Sequence variation in a 64-residue minibinder against a trehalase-like N-terminal domain-containing protein from Bacteroidales

Target, trehalase-like N-terminal domain-containing protein (possibly one domain of it): MDNLDYGVVGNCKTAALISKEGSIDWLCFPVFDSPSVFSKLLDNDKGGSFSFIVSDGYRITQNYFKETNILGTRFASDEGVFEVLDFMPRYKTREDEYYIPSEIYRYVRLIEGKPRFRINYTPVMCII

Starting binder, the first parent sequence: MSFAERVERELENYDNIEEREYPGSVVVDVELDDDVEDESAVVAIHLRAHGDGRLVLRIERRRR

Predicted starting complex, target first:
Amino acid sequence: MDNLDYGVVGNCKTAALISKEGSIDWLCFPVFDSPSVFSKLLDNDKGGSFSFIVSDGYRITQNYFKETNILGTRFASDEGVFEVLDFMPRYKTREDEYYIPSEIYRYVRLIEGKPRFRINYTPVMCII
Amino acid sequence: MSFAERVERELENYDNIEEREYPGSVVVDVELDDDVEDESAVVAIHLRAHGDGRLVLRIERRRR
Repeated sequence: MDNLDYGVVGNCKTAALISKEGSIDWLCFPVFDSPSVFSKLLDNDKGGSFSFIVSDGYRITQNYFKETNILGTRFASDEGVFEVLDFMPRYKTREDEYYIPSEIYRYVRLIEGKPRFRINYTPVMCII
Repeated sequence: MSFAERVERELENYDNIEEREYPGSVVVDVELDDDVEDESAVVAIHLRAHGDGRLVLRIERRRR
């Protein structure tokens, strides 16, 4: 069932649910009991998402980096290959202290060729 | 080095494509070069939330 195969990227205060196509379809920010910023998971038409749109001919695979909380989504076609790395940072500031900002990073790596894509950021605009 | 200084240094090698506070929808078309010589990120996307629900989106492209 497609809605149960979401990747999860989190920071212990919240988490993003990322589809097999690399779309963030659920995220509450800054914490998990906040209003959602992306909720396509529940409302496919109006819920908002943060996606990468590619032409036909791209094949998409997704894996966590070994022993990490970094989710890699690879987009491959005859014209090129790129990969999106998703993670929420946590920084150790002292021996027993962490800085956990309410941030998510999506890093795009060029693997080969000349891939093309559209970054589509469409928040639900829910402000409470 | 402070956390803020580390973040700024990571991004100093990138050109800003888009930066919005309280953004509505944003669409950016990207075409990447085929002269890749390392495993560094070529586009960096950063979404930060503040406690009042404000969102700041930055999209940056590596110069090299």

Every structure and every binding effect described here is a computational prediction, not a measurement.

1. Round 1 tests V26A. In the parent sequence, Val26 of the binder lies on a strand, where it pairs through its backbone with target Tyr121 and packs against that residue. Predicted affinity increases, and Ala26 is carried forward. The smaller side chain keeps both contacts with Tyr121. Nearby, binder Tyr22 now packs on target Pro123, while binder Pro23 leaves Tyr121. The position evidently tolerates a small residue, but these modest changes do not fully explain the gain.

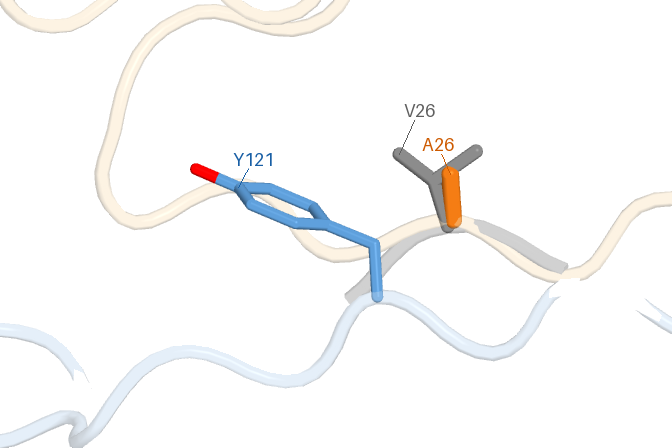
Close-up of V26A beside target Tyr121, with the old side chain in gray, the new one in orange and the target in blue. In every panel, a dashed line is a polar contact in that particular model; the description keeps to bonds found in a majority of the models.

2. Round 2 tests I45D. Binder Ile45, on the next strand, packs on target Phe50, Phe52, Arg106 and Ile119, and its backbone pairs with Arg106. The mutation is predicted to be strongly deleterious, and the parent sequence is retained. The model finds no reliable placement for the variant, so no new contacts can be described. A likely reason is that a charged carboxylate is poorly suited to a largely greasy pocket.

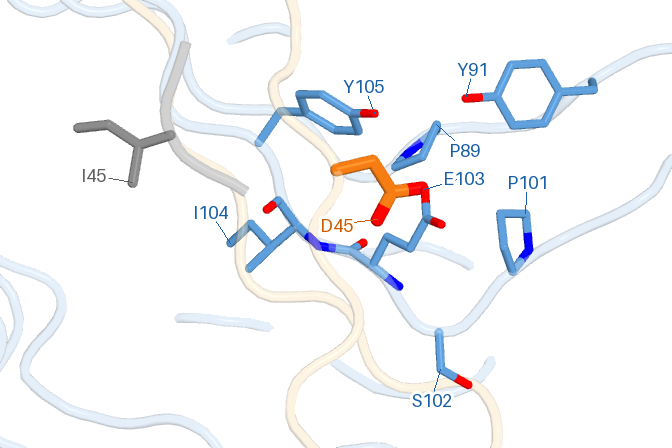
Close-up of I45D laid onto the earlier design's pose, with target residues including Glu103, Ile104 and Tyr105.

3. Round 3 tests A44R. Binder Ala44 neighbours Ile45 on the strand and makes a small contact with target Tyr107. Computed binding goes up, and Arg44 joins the parent sequence. The new side chain packs on target Tyr105 instead, and binder Asp33 gains a salt bridge with target Lys114. The benefit plausibly comes from the long arginine covering more of an aromatic surface than alanine can.

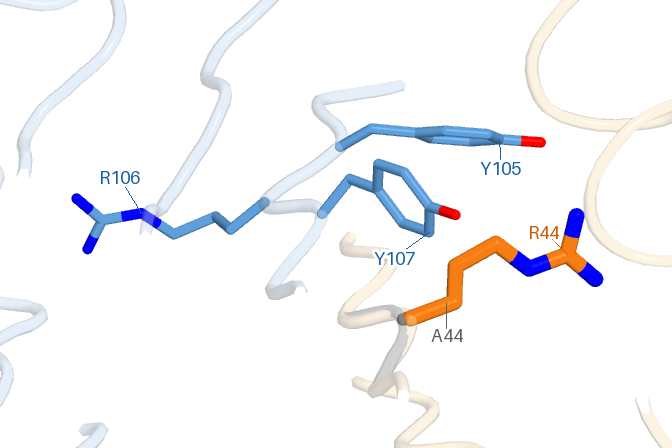
Close-up of A44R with target residues Tyr105, Arg106 and Tyr107.

4. Round 4 combines L32F, A41V, V43T and L47M. Binder Leu32 packs on target Leu110, Pro115 and Phe117; Ala41 pairs through its backbone with Leu110; Val43 pairs with and packs on Val108; Leu47 fills a pocket of Phe29, Phe38, Ile104 and Tyr121. Predicted affinity decreases sharply, and none of the four is kept. Phe32 holds its predecessor's contacts, but Val41 loses its own, Thr43 pairs with Leu110 instead, and Met47 moves to the Phe50, Phe52, Arg106 and Ile119 site that Ile45 occupied. The binder has moved along the target, perhaps leaving some pockets less well filled, though no single mutation can be blamed.

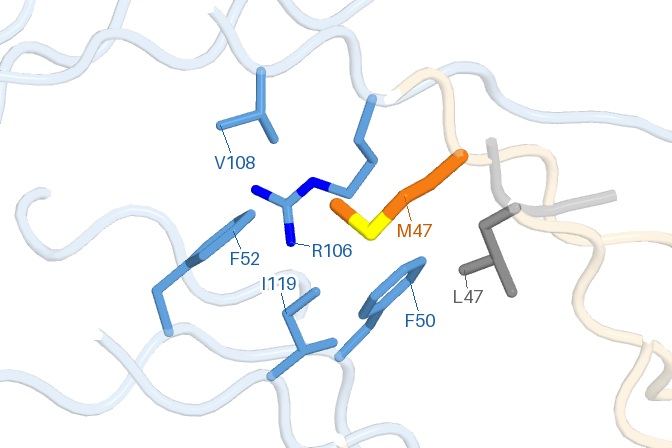
Close-up of L47M, with the old binder laid onto the new pose and target residues including Phe50, Phe52 and Ile119.

5. Round 5 tests G53L. Binder Gly53, on the last strand, has no lasting contact with the target. Computed binding goes down by a large margin, and Gly53 stays. Leu53 does find greasy partners in target Phe29, Val37 and Pro123, but the Asp33 salt bridge with Lys114 disappears, as does a hydrogen bond from binder His46 to target Glu103. These losses may contribute; the new contacts alone would not suggest so large a drop.

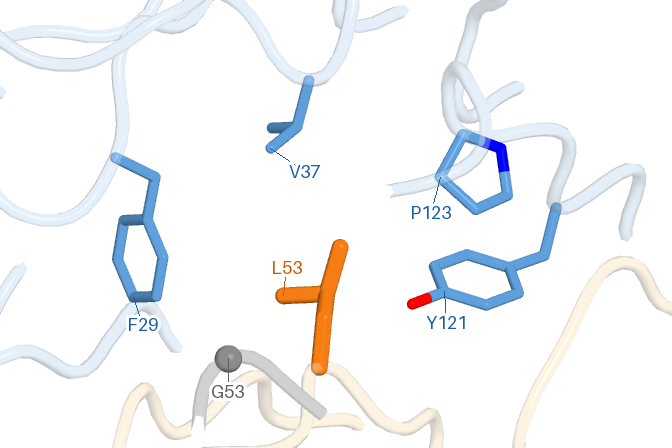
Close-up of G53L, with the old binder laid onto the new pose and target residues Phe29, Val37, Tyr121 and Pro123.

6. Round 6 returns to I45D, now with Arg44 alongside it. Ile45 still packs on target Phe50, Phe52, Arg106 and Ile119 and pairs with Arg106. Again the mutation is predicted to be highly deleterious, and the parent sequence stands. No trustworthy placement emerges here either. The same inference holds: Arg44 does not make a buried negative charge acceptable among these greasy residues.

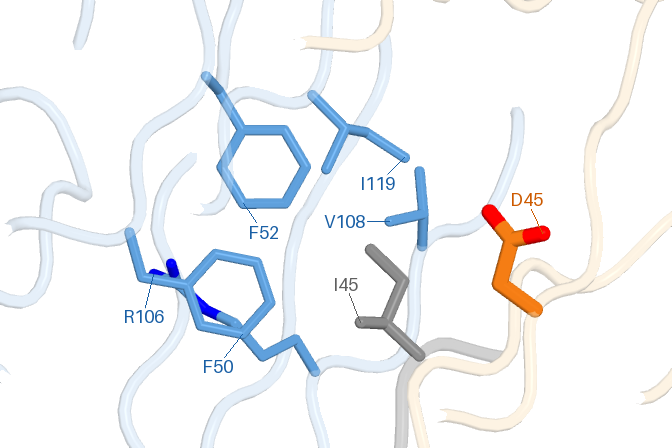
Close-up of I45D laid onto the earlier design's pose, with target residues including Phe50, Phe52 and Ile119.

7. Round 7 combines S2N, G24E, L47P and L55I. Binder Ser2 hydrogen-bonds to the backbone of target Arg90, Gly24 only skims Tyr121, Leu47 fills the Phe29, Phe38, Ile104 and Tyr121 pocket, and Leu55 packs on Phe29 and Val37. Predicted affinity falls steeply, and all four are dropped. Asn2 loses its contact, Glu24 remains peripheral, Pro47 reaches only Val37, and Ile55 turns to Phe38, Phe50 and Ile104. Binder Phe3 also loses its packing on Ile70, Leu85 and Phe87. Proline generally suits a paired strand poorly, which may matter here, but the round does not isolate it.

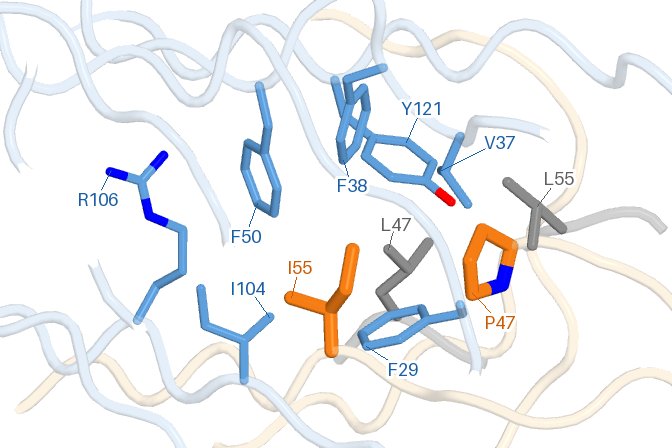
Close-up of L47P and L55I, with the old binder laid onto the new pose and target residues including Phe29, Val37 and Ile104.

8. Round 8 tests E10Y. Binder Glu10, on the helix, hydrogen-bonds to target Tyr107 and packs against it. The mutation is predicted to be deleterious, so Glu10 remains. Tyr10 makes no lasting contact, and the Asp33 salt bridge with Lys114 is lost as well. The larger aromatic side chain apparently does not replace the polar partner that Tyr107 had in glutamate.

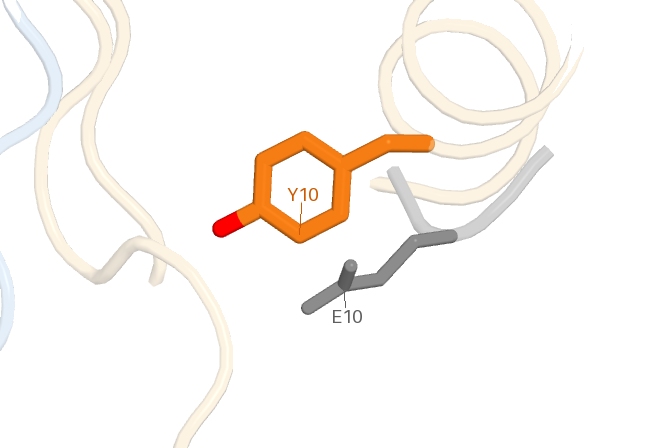
Close-up of E10Y, where no target residue is close enough to be drawn.

9. Round 9 tests L55F. Binder Leu55 packs on target Phe29 and Val37. Computed binding goes down, and leucine is kept. Phe55 holds both contacts and adds Pro30, so the loss is not explained locally. On the helix, however, Ala4, Val7 and Leu11 give up contacts with Pro89, Phe87 and Tyr107 respectively; the bulkier ring may disturb the fit elsewhere.

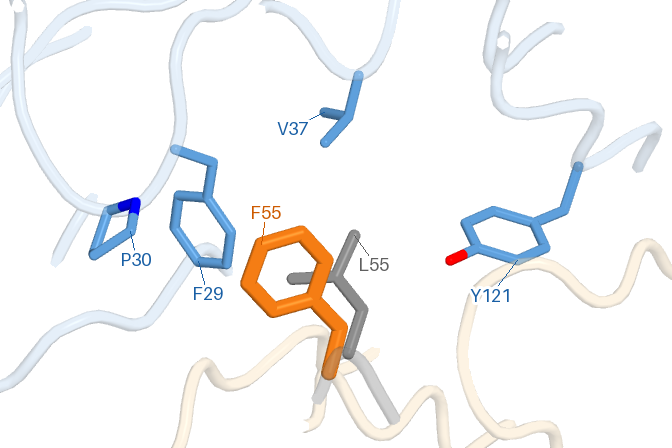
Close-up of L55F with target residues Phe29, Pro30, Val37 and Tyr121.

10. Round 10 tests V30T. Binder Val30 pairs through its backbone with target Phe117 and packs on Phe117 and Ile119. Predicted affinity decreases, and the parent sequence is unchanged. Thr30 still packs on both residues, but its side chain now hydrogen-bonds to the backbone of Phe117 in place of the earlier backbone pairing. A likely reason is that a polar group is less at home against this greasy pair than valine.

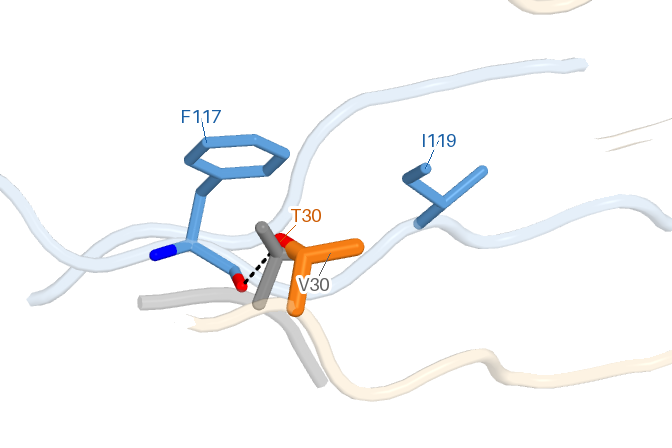
Close-up of V30T with target residues Phe117 and Ile119.

11. Round 11 combines E5K, V28W, E31G and I45H. Binder Glu5 packs on target Tyr91, Val28 pairs with Ile119, Glu31 packs on Arg116, and Ile45 occupies the Phe50, Phe52, Arg106 and Ile119 site. The set is predicted to be severely deleterious and is not carried forward. Lys5 ends up loosely near Lys92, Trp28 adds packing on Ile119 and Tyr121, Gly31 nearly loses touch with Arg116, and His45 keeps the old contacts while adding a side-chain hydrogen bond to the backbone of Arg106. Loss of negative charge near the target's basic residues may contribute, but the four effects cannot be separated.

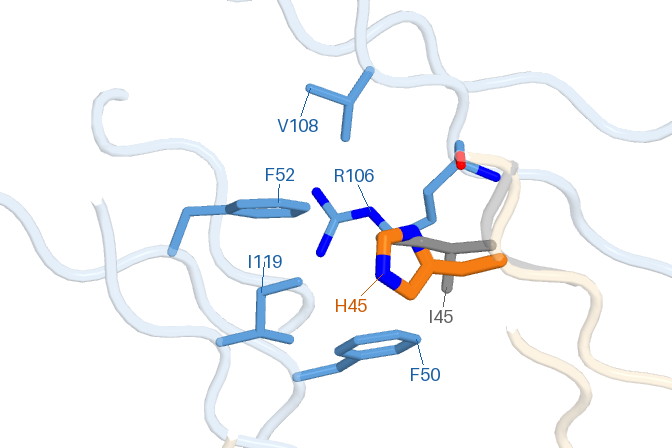
Close-up of I45H with target residues including Phe50, Phe52, Arg106 and Ile119.

12. Round 12 combines D34Y, A41G, L47I and L55T. Binder Asp34 packs on target Leu110, Ala41 pairs with Leu110, Leu47 fills the Phe29, Phe38, Ile104 and Tyr121 pocket, and Leu55 packs on Phe29 and Val37. Computed binding drops heavily, and the parent sequence survives intact. Tyr34, Gly41 and Ile47 largely preserve their predecessors' contacts; Thr55 loses Phe29 but gains a hydrogen bond to Tyr121. The smaller, more polar Thr55 may weaken the greasy packing, yet the contacts do not account for the size of the drop.

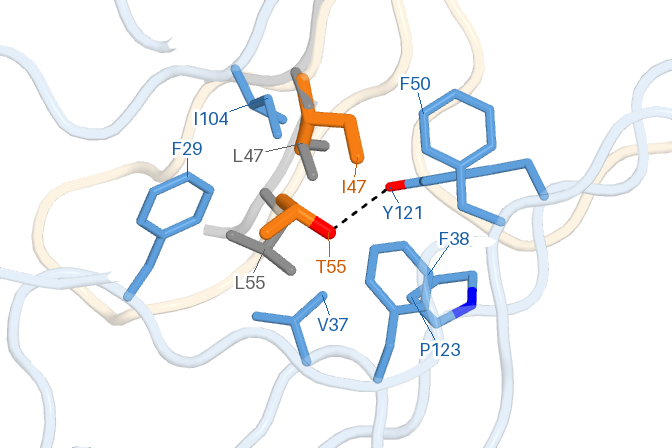
Close-up of L47I and L55T with target residues including Phe29, Val37, Phe50 and Tyr121.

13. Round 13 combines H46L, A49L, G53L and E60F. Binder His46 hydrogen-bonds to target Glu103 and packs on it and Tyr105; Ala49 packs on Phe29 and Pro30 and pairs with Ser102; Gly53 and Glu60 have no lasting contact. Predicted affinity increases, and all four mutations enter the parent sequence. The binder settles in a new position: Leu49 fills the Phe29, Phe38, Phe50, Ile104 and Tyr121 pocket, Leu46 packs on Tyr105 and Tyr107, and Leu53 packs on Val37 while its backbone hydrogen-bonds to Tyr121. Phe60 remains without contact. Added greasy surface plausibly helps, but the credit belongs to the set, especially as G53L alone fared badly in round 5.

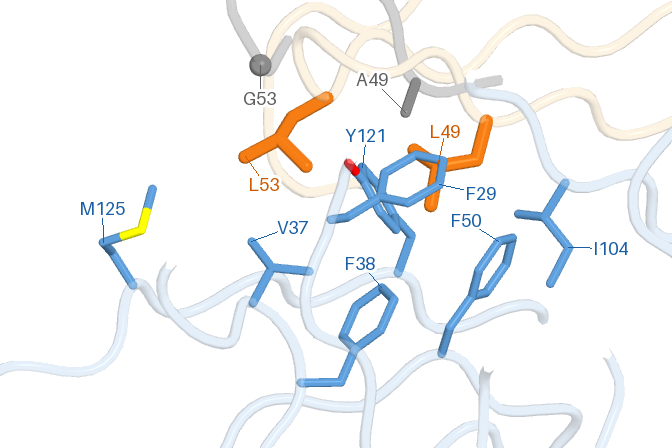
Close-up of A49L and G53L, with the old binder laid onto the new pose and target residues including Phe29, Val37, Phe38 and Tyr121.

14. Round 14 tests L32M. Binder Leu32 packs on target Phe82, Leu110, Pro115 and Phe117 and pairs with Pro115. The mutation is predicted to be essentially neutral, and leucine is retained. Met32 exchanges Phe82 for Val108 and keeps the rest. Two greasy side chains of similar size seem to serve equally well here.

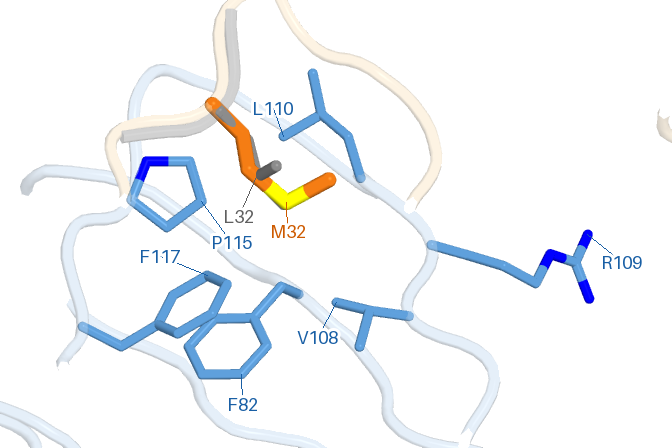
Close-up of L32M with target residues including Phe82, Leu110, Pro115 and Phe117.

15. Round 15 tests E31D. Binder Glu31 packs on target Arg116. Computed binding goes down, and glutamate stays. Asp31 preserves both the negative charge and the contact with Arg116, but neighbouring Leu32 loses its pairing and packing with Pro115. The shorter side chain may fit less well, so charge alone does not seem to be enough.

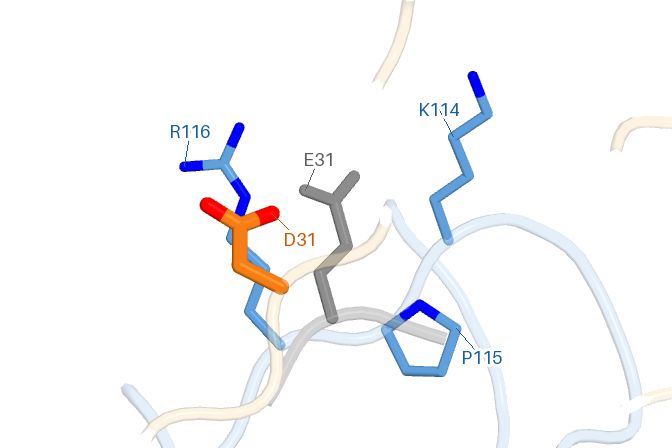
Close-up of E31D with target residues Lys114, Pro115 and Arg116.

16. Round 16 combines A4L, V28L, D33P and V43E. Binder Ala4 packs on target Pro89, Tyr91 and Tyr105; Val28 pairs with Ile119; Asp33 forms a salt bridge with Lys114; Val43 pairs with Leu110. The combination is predicted to be deleterious, and the parent sequence remains. Leu4 adds Phe87 and Glu43 keeps its pairing, but Leu28 loses its own and Pro33 touches nothing. Losing the charge partner of Lys114 probably costs something, although the round cannot apportion the loss.

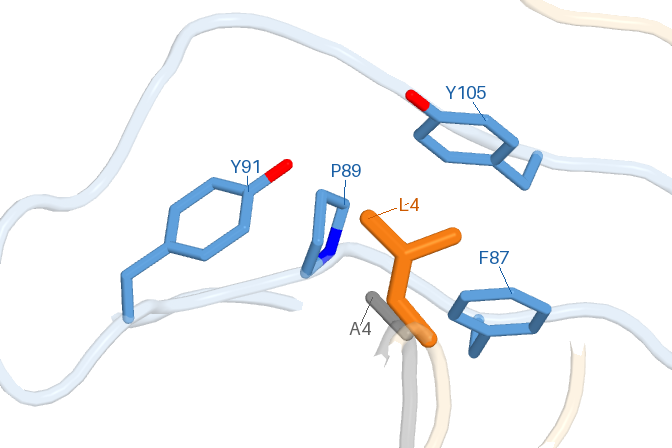
Close-up of A4L with target residues Phe87, Pro89, Tyr91 and Tyr105.

The best design overall is the parent sequence left by round 13, carrying V26A, A44R, H46L, A49L, G53L and E60F. Its predicted affinity is far higher than that of the starting binder.

Final binder: MSFAERVERELENYDNIEEREYPGSAVVDVELDDDVEDESAVVRILLRLHGDLRLVLRIFRRRR

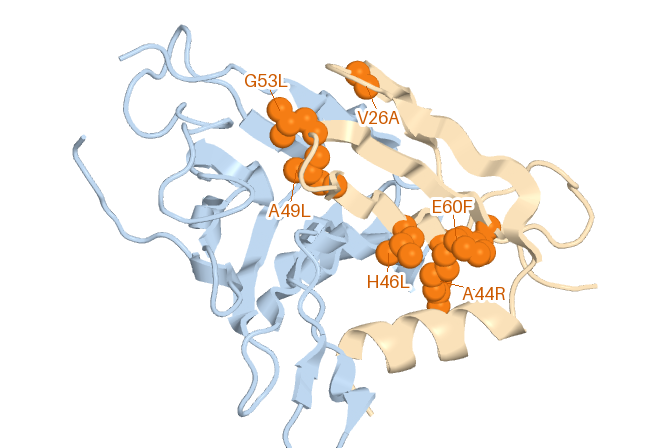
The whole final complex, with the target in pale blue, the binder in pale orange and the side chains that differ from the start as orange spheres.

What this target wants from a binder, as far as the predictions show, is a pair of strands with greasy side chains facing its pockets. The site formed by Phe50, Phe52, Arg106 and Ile119 favors an aliphatic residue: Ile45 fills it at first and Leu47 in the final pose, whereas aspartate at position 45 fails twice. The neighbouring pocket of Phe29, Phe38, Ile104 and Tyr121 is filled by leucine, from position 47 and later 49. Val30 is preferred to threonine against Phe117 and Ile119, and position 32 accepts leucine or methionine. Around the rim, charge and length both appear to matter: Glu31 meets Arg116, Asp33 meets Lys114, Glu10 meets Tyr107 and Arg109, and Arg44 lies along Tyr107. Position 26 needs little more than a small residue that keeps its backbone pairing. The predictions advise against buried charge at position 45 and a bulkier aromatic at position 55, and they give a weaker warning, drawn only from a combined round, against proline within a strand. Position 53 carries the main caution: leucine there is harmful alone but acceptable within the set that repositions the binder, so a side chain is best judged together with the pose it sits in.